# A nanobody interface on TusB

The binder covers a surface of sulfurtransferase complex subunit TusB, from a Xanthomonadales bacterium, where a helix bearing tryptophans and arginines lies beside strands and loops that mix hydrophobic and polar residues. All structures and outcomes here are computed predictions, plausible but untested by experiment.

Target sequence: MSALHHVSVGPTAREHWAQLELALGEGDVLVLLDGATADLAAIAAWKRSLALELRCVIPQIALLAGLAVPPAIEVIDDRHWWRLIASHEILLEWN

Starting nanobody: QVQLQESGGGLVQPGGSLRLSCSASGSIYIIIIMGWYRQALGKQRELVANIYIDGGTDYIDSVKGRFTISRDNAKNMVYLQMNSLKPEDTAVYFCNAVDLDLRRLSNIYRYWGQGTQVTVSS

Computed backbone of the complex, before any changes:
Amino acid sequence: MSALHHVSVGPTAREHWAQLELALGEGDVLVLLDGATADLAAIAAWKRSLALELRCVIPQIALLAGLAVPPAIEVIDDRHWWRLIASHEILLEWN
Amino acid sequence: QVQLQESGGGLVQPGGSLRLSCSASGSIYIIIIMGWYRQALGKQRELVANIYIDGGTDYIDSVKGRFTISRDNAKNMVYLQMNSLKPEDTAVYFCNAVDLDLRRLSNIYRYWGQGTQVTVSS
């Protein structure tokens, strides 16, 4: 059973990020929101270093104009985000 | 806190119809998802239908063409019109809502109603 993680802090929040890494399971989805969007390049590099199948997404409502989104991070429309919320029983928050 | 109150359950014969209603009240930000789940005796709770704030819907295959979900965003109401009911539709039906704080997108809140019994029996 995969988990949906709503992540609002980036890798510079080292304690939260370390706890996130310990909680990750195969096929989990990370939704990048709020403060997590400050350095998507660092998150993309971190994702590439993992031996897990992991999906990193950013919903359109969270995407600031002019923000470059690396290929490792998928931009999704808001309805896709709502479907992810509806389809996952395990919801975790990293603030 | 958001409270969900279901109504409209009951006993009905096969082939009959029921309309379930659910109202959301309390400290609401913006409800992006409303839906219906059901739990038959001895089974896990399963999705029946969801309706999103933009009007999009999802149904499980076993109810497509028989059930219709709708919502009134202004009143924070969701409805499930249940036609051509079968004995396998017998379950407790739960209203579900997801409330989102647009000022902080990580503030996402899921709420459940207490459930309403639907019994389809000859």

Numbering is sequential along each chain and follows no antibody scheme. The binder's CDR1 and CDR2 loops meet target Arg79, Trp82, Arg83, Ile85 and Ala86, while CDR3 reaches past target Trp81 toward His6 and Asp34. Each round mutates the baseline, the best binder so far, and mutations carry forward only where stated.

## The rim and the target helix

Round 1 combines Y29F, I30L, L102G and Y109N. Leu102 grazes target Ile61, and the others make no lasting contact. Predicted binding is lower. None of the replacements engages the target, and binder Leu100 and Ser106 lose their respective contacts with target Trp81 and Asp34, suggesting an indirect disturbance of CDR3.

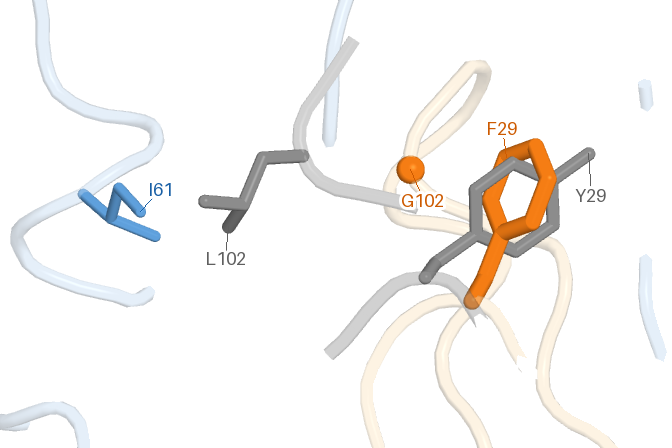
L102G and Y29F with target Ile61, showing old side chains in gray, new ones in orange and the target in blue. Throughout, dashed lines are the polar contacts of just the one model drawn; the discussion ignores those that don't recur across predictions.

Round 2 pairs N50M with Y52V. Asn50 brushes target Ala86, while Tyr52 lies against target Arg79, Trp82 and Arg83. Against the baseline, the pair is predicted to make a much poorer binder. Met50 reaches target Arg83 and Ala86, but Val52 keeps only Trp82, probably being too short to replace the ring.

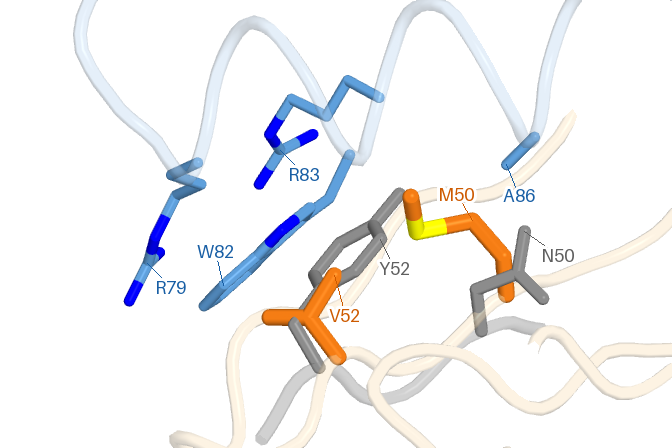
Y52V and N50M with target Arg79, Trp82, Arg83 and Ala86.

Round 3 makes Y29F and I108V. Tyr29 has no stable contact, and Ile108 rests on target His6, Trp81 and Ile85. The computed verdict is improved binding, and both mutations carry forward. Val108 exchanges target Trp81 for Leu91, while Phe29 remains uninvolved. The smaller side chain may fit better, though this round does not separate the mutations.

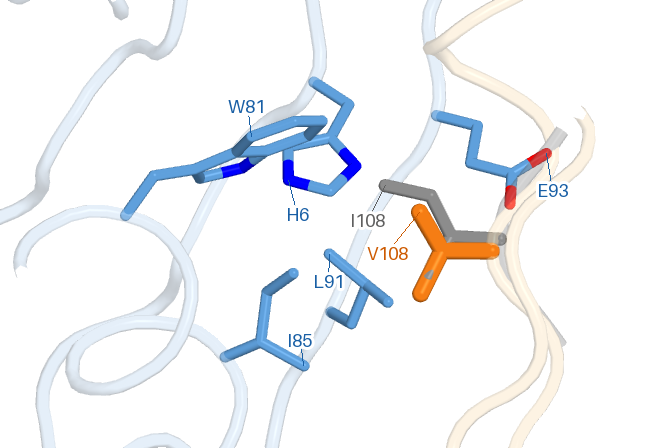
I108V with target His6, Trp81, Ile85, Leu91 and Glu93.

Round 4 introduces N50D, Y52H, I53T and L102F. Tyr52 and Ile53 share target Trp82, whereas Asn50 and Leu102 make only glancing contacts. The variant is expected to bind far more weakly than the baseline. It has no reliable placement on the target, possibly because more polar side chains cover the tryptophan poorly.

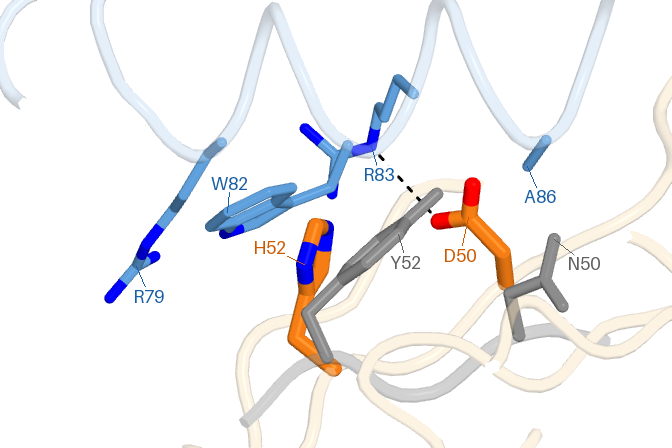
Y52H and N50D with target Arg79, Trp82, Arg83 and Ala86.

Round 5 tests L100F, where the leucine sits against target Trp81. Modelled binding is much lower. Phe100 keeps that contact, but binder Leu105 loses it, and both Leu105 and Ser106 lose backbone hydrogen bonds to target Asp34. The larger ring appears to displace the neighboring loop.

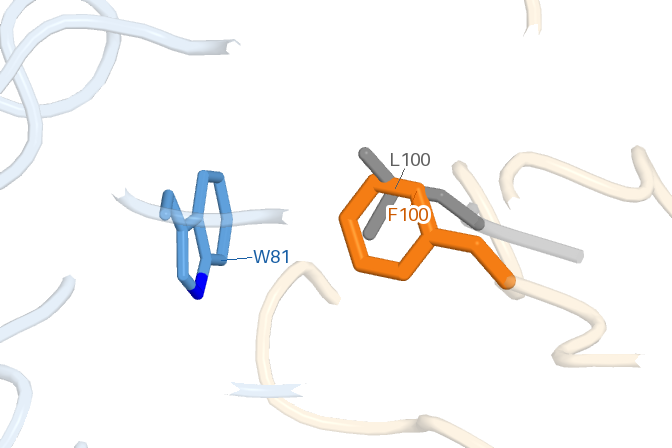
L100F with target Trp81.

## CDR2 and the target arginines

Round 6 tests G56Y at a glycine that scarcely reaches target Arg79. The mutation is predicted to make a better binder and joins the baseline. Tyr56 lies against target Arg79 and Arg83, although binder Tyr52 gives up Arg79. An aromatic ring plausibly suits the arginines' long chains and flat charged ends.

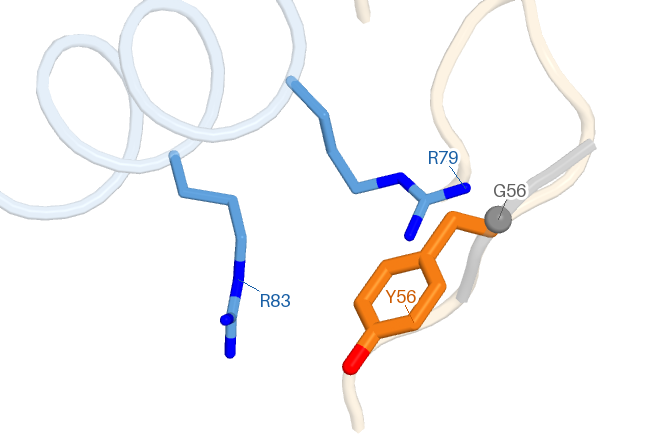
G56Y with target Arg79 and Arg83.

Round 7 combines I53R, Y56G, L100V and Y109R. Ile53 touches target Trp82, Tyr56 the target arginines and Leu100 target Trp81, while Tyr109 has no steady partner. The predicted verdict is improved binding, and all four carry forward.

Arg53 retains target Trp82, Gly56 and Val100 make only slight contact, and Arg109 remains unengaged. Elsewhere, binder Arg104 gains a salt bridge to target Glu93, Ser106 settles against target His6, and Asp54 against target Arg79. These gains may outweigh the lost tyrosine contacts, but no single mutation can be credited.

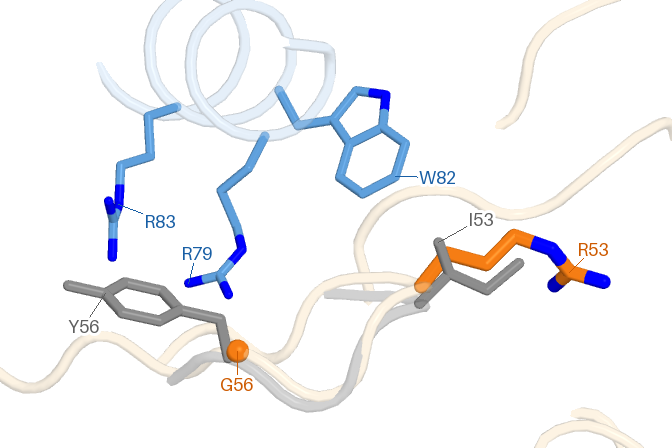
Y56G and I53R with target Arg79, Trp82 and Arg83.

## CDR3 along the target's strands and loops

Round 8 makes N50E, D54W, L105K and R110H. Asn50 skims target Ala86, and Asp54 pairs with target Arg79. Leu105 nestles among target Leu33, Ile61, Ala62 and Trp81, and Arg110 hydrogen-bonds to the target backbone at Ile85, His88 and Glu89. A far poorer binder is expected. No dependable complex emerges; charge in a hydrophobic pocket and removal of a salt bridge are plausible causes.

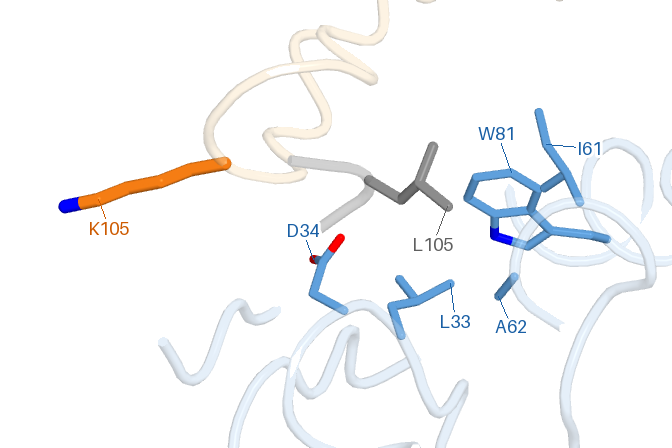
L105K overlaid on the earlier pose, with target Leu33, Asp34, Ile61, Ala62 and Trp81.

Round 9 introduces Y52T, R104K, S106W and R110Y. Tyr52 covers the target helix, Arg104 pairs with target Glu93, Ser106 hydrogen-bonds to target Ser8, Asp34 and Glu93, and Arg110 holds the target backbone. Predicted binding falls sharply. The pose is uncertain, but one possible cause is that tryptophan cannot fit the serine's small polar site.

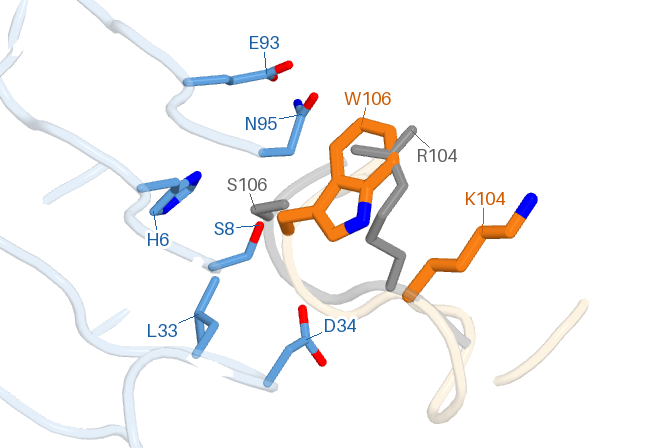
S106W and R104K with target His6, Ser8, Asp34 and Glu93.

Round 10 pairs L102Q with R110N. Leu102 brushes target Ile61, and Arg110 adds contact with target Leu91 to its backbone bonds. The pair is predicted to leave a much weaker binder. The pose shifts, Gln102 bonds to the backbone of target Ile61, and binder Ile33 and Tyr52 lose helix contacts. Asn110 finds no steady partner, probably for lack of reach.

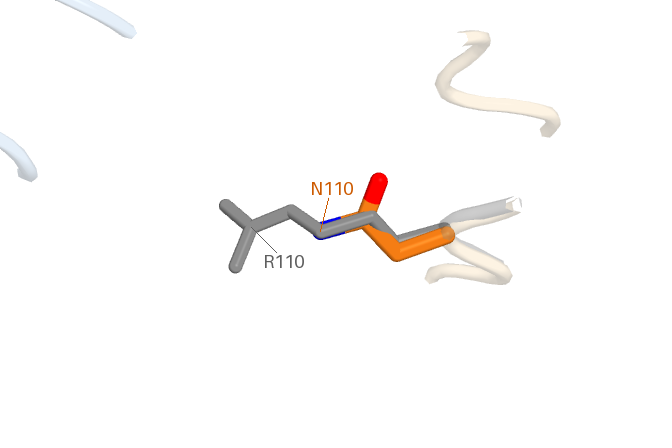
R110N, with the old binder overlaid on the new pose and no target residue near enough to draw.

Round 11 combines I32W, D58Q, R104T and N107Y. Ile32 touches target Trp82, Asp58 and Arg104 form salt bridges with target Arg83 and Glu93, and Asn107 grazes that glutamate. The computed verdict is greatly reduced binding. No pose is trustworthy, which could reflect the missing charge pairs or the added bulk.

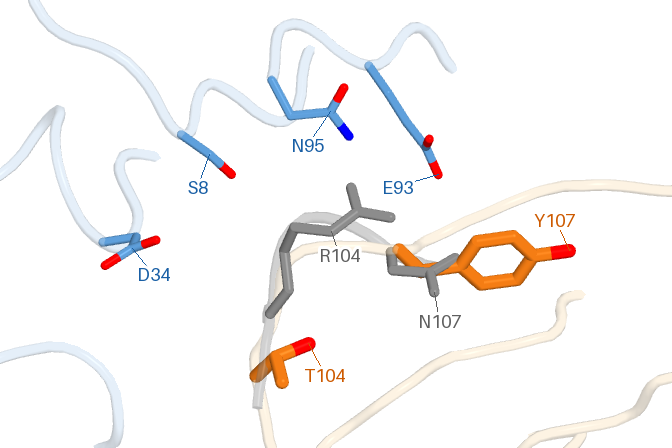
R104T and N107Y with target Ser8, Asp34, Glu93 and Asn95.

Round 12 tests the reversion V108I, where valine contacts target His6 and Ile85. This variant is expected to bind far worse than the baseline. Ile108 regains target Trp81, but binder Arg104 and Ser106 lose their bonds to target Glu93. One extra methylene group seems enough to push the loop off its polar partners.

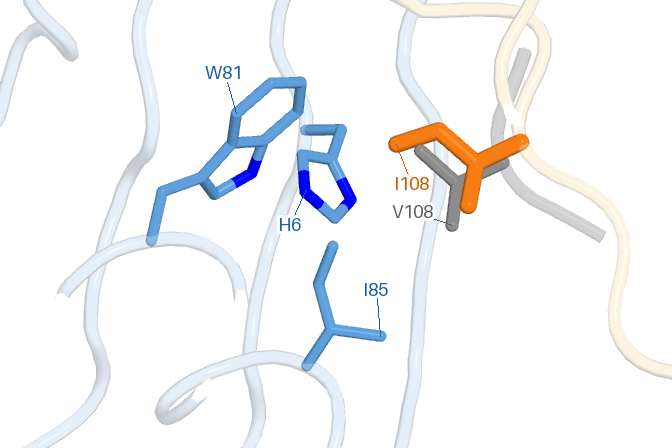
V108I with target His6, Trp81 and Ile85.

Round 13 combines V108I with R53I, replacing the same valine and the arginine on target Trp82. Modelled binding is much lower. Ile53 keeps the tryptophan contact, while Ile108 again reaches target Trp81 and the bonds to target Glu93 disappear, consistent with the same crowding.

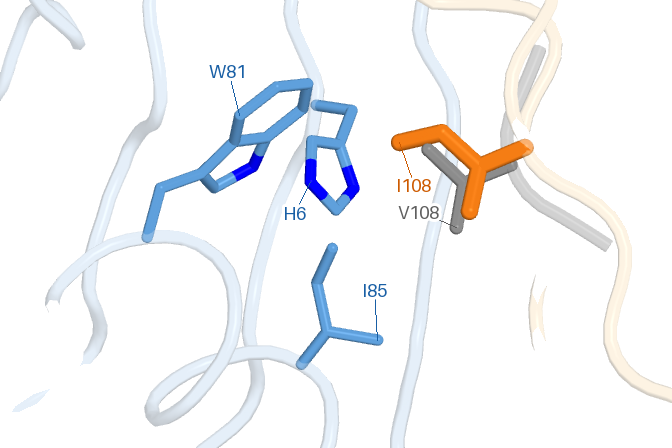
V108I beside target His6, Trp81 and Ile85.

## The helix face and its flanks

Round 14 makes Y52V and R110M, replacing the ring across the target helix and the arginine bonded to its end. The result is predicted to be a far poorer binder. Its placement is unresolved, but valine offers less surface, and the methionine side chain cannot donate hydrogen bonds, so both may contribute.

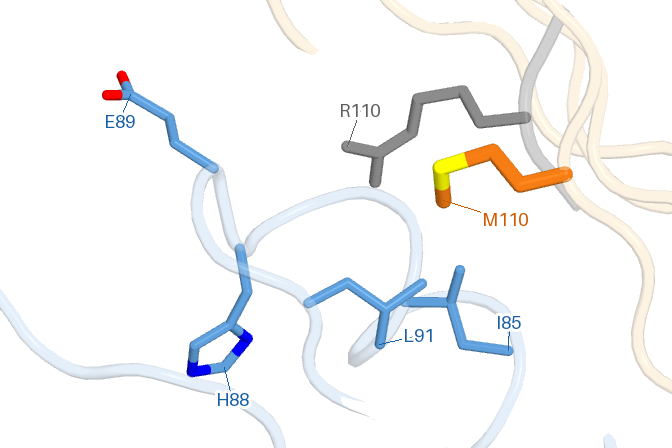
R110M with target Ile85, His88, Glu89 and Leu91.

Round 15 introduces I32L, D54N, G56R and R110K. Ile32 touches target Trp82, Asp54 pairs with target Arg79, Gly56 lies near that arginine, and Arg110 grips the target backbone. The predicted verdict is much weaker binding. No convincing pose results. Removing an acid and adding a positive charge near target Arg79 may cause repulsion, and lysine may not reproduce arginine's spread of hydrogen bonds.

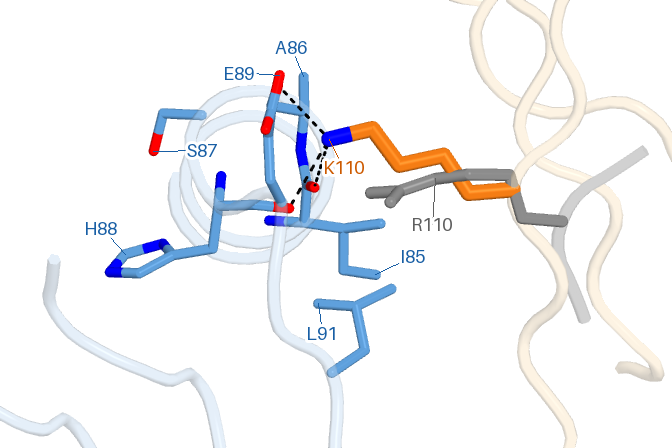
R110K with target Ile85, His88, Glu89 and Leu91.

Round 16 combines R53I, G56M, T57S and L105E. Arg53 rests on target Trp82, Gly56 and Thr57 skim the target arginines, and Leu105 fills the hydrophobic pocket. A much poorer binder is expected. Ile53 keeps target Trp82 and Met56 meets target Arg79, but Ser57 is unengaged and Glu105 only brushes target Asp34 and Asn95. The salt bridge to target Glu93 also disappears. The pocket probably disfavors a charged side chain.

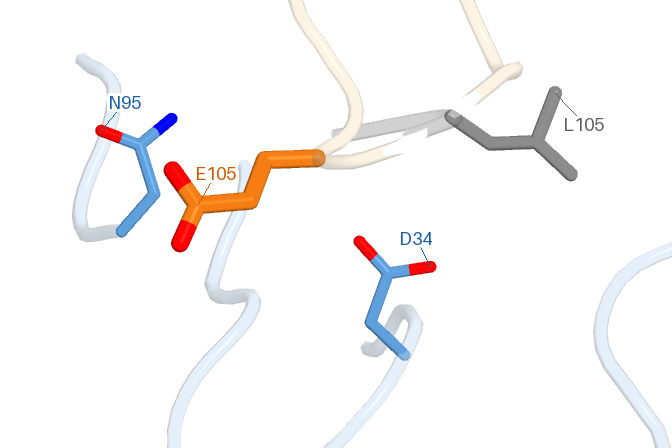
L105E with target Asp34 and Asn95, the old binder overlaid on the new pose.

Round 17 pairs I33S with D58E. Binder Ile33 lies against target Trp82, Ile85 and Ala86, and Asp58 pairs with target Arg83. Computed binding drops steeply. With no reliable pose, contacts cannot explain the result, though serine removes hydrophobic surface and the longer glutamate may misalign the salt bridge.

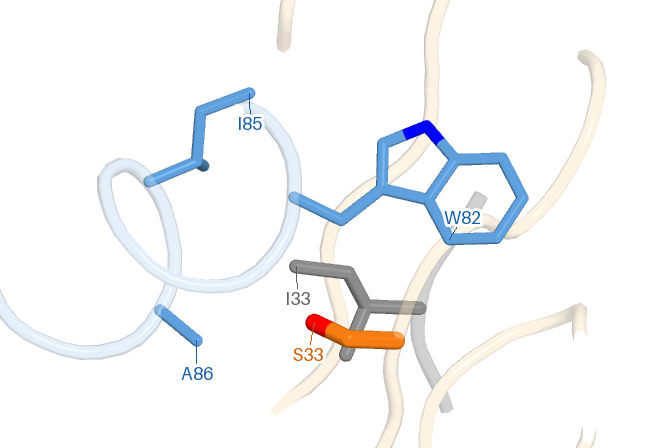
I33S with target Trp82, Ile85 and Ala86.

Round 18 makes I33Y, Y52V, G56A and V108S. Ile33 and Tyr52 cover the target helix, Gly56 grazes target Arg79, and Val108 touches target His6 and Ile85. The set is predicted to leave a far weaker binder. Tyr33 loses target Ile85, Val52 keeps only target Trp82, Ala56 adds little, and Ser108 moves to target Trp81. Binder Arg53 and Asp54 also lose target Trp82, suggesting a generally looser fit.

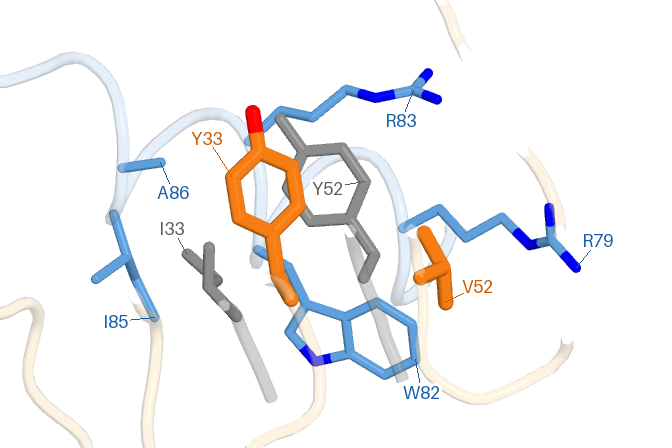
I33Y and Y52V with target Arg79, Trp82, Arg83, Ile85 and Ala86.

## The whole interface

The best design is the round 7 variant, predicted to bind far better than the start. It carries Y29F, I53R, L100V, I108V and Y109R.

Final nanobody: QVQLQESGGGLVQPGGSLRLSCSASGSIFIIIIMGWYRQALGKQRELVANIYRDGGTDYIDSVKGRFTISRDNAKNMVYLQMNSLKPEDTAVYFCNAVDVDLRRLSNVRRYWGQGTQVTVSS

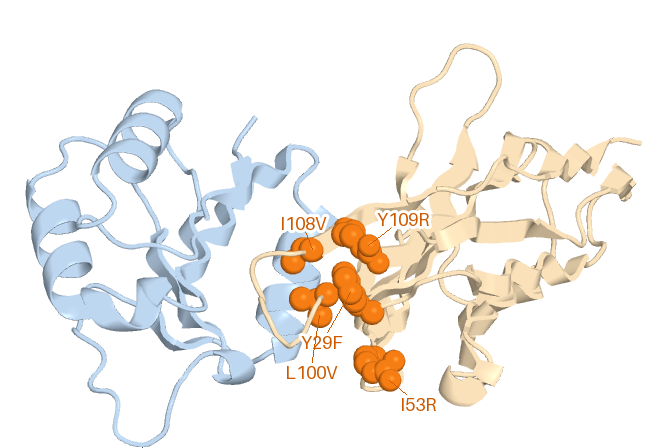
The final complex, with the target in pale blue, the binder in pale orange and side chains that differ from the start as orange spheres.

Over the target helix, the predictions favor hydrophobic side chains at binder positions 32 and 33, tyrosine at 52, and aspartates at 54 and 58 opposite target Arg79 and Arg83. Tyrosine at 56 helps in one background but is not required. In CDR3, they favor Leu105 in the hydrophobic pocket, Arg104 and a small, polar Ser106 facing target Glu93, a compact Val108, and Arg110 against the target backbone. Most of these preferences are inferred from combined mutations.

The most direct warnings, from single mutations, are against added bulk at binder positions 100 and 108, beside target Trp81. The predictions also appear to disfavor charge at 105, smaller residues at 52, and any of the tested replacements for Arg110.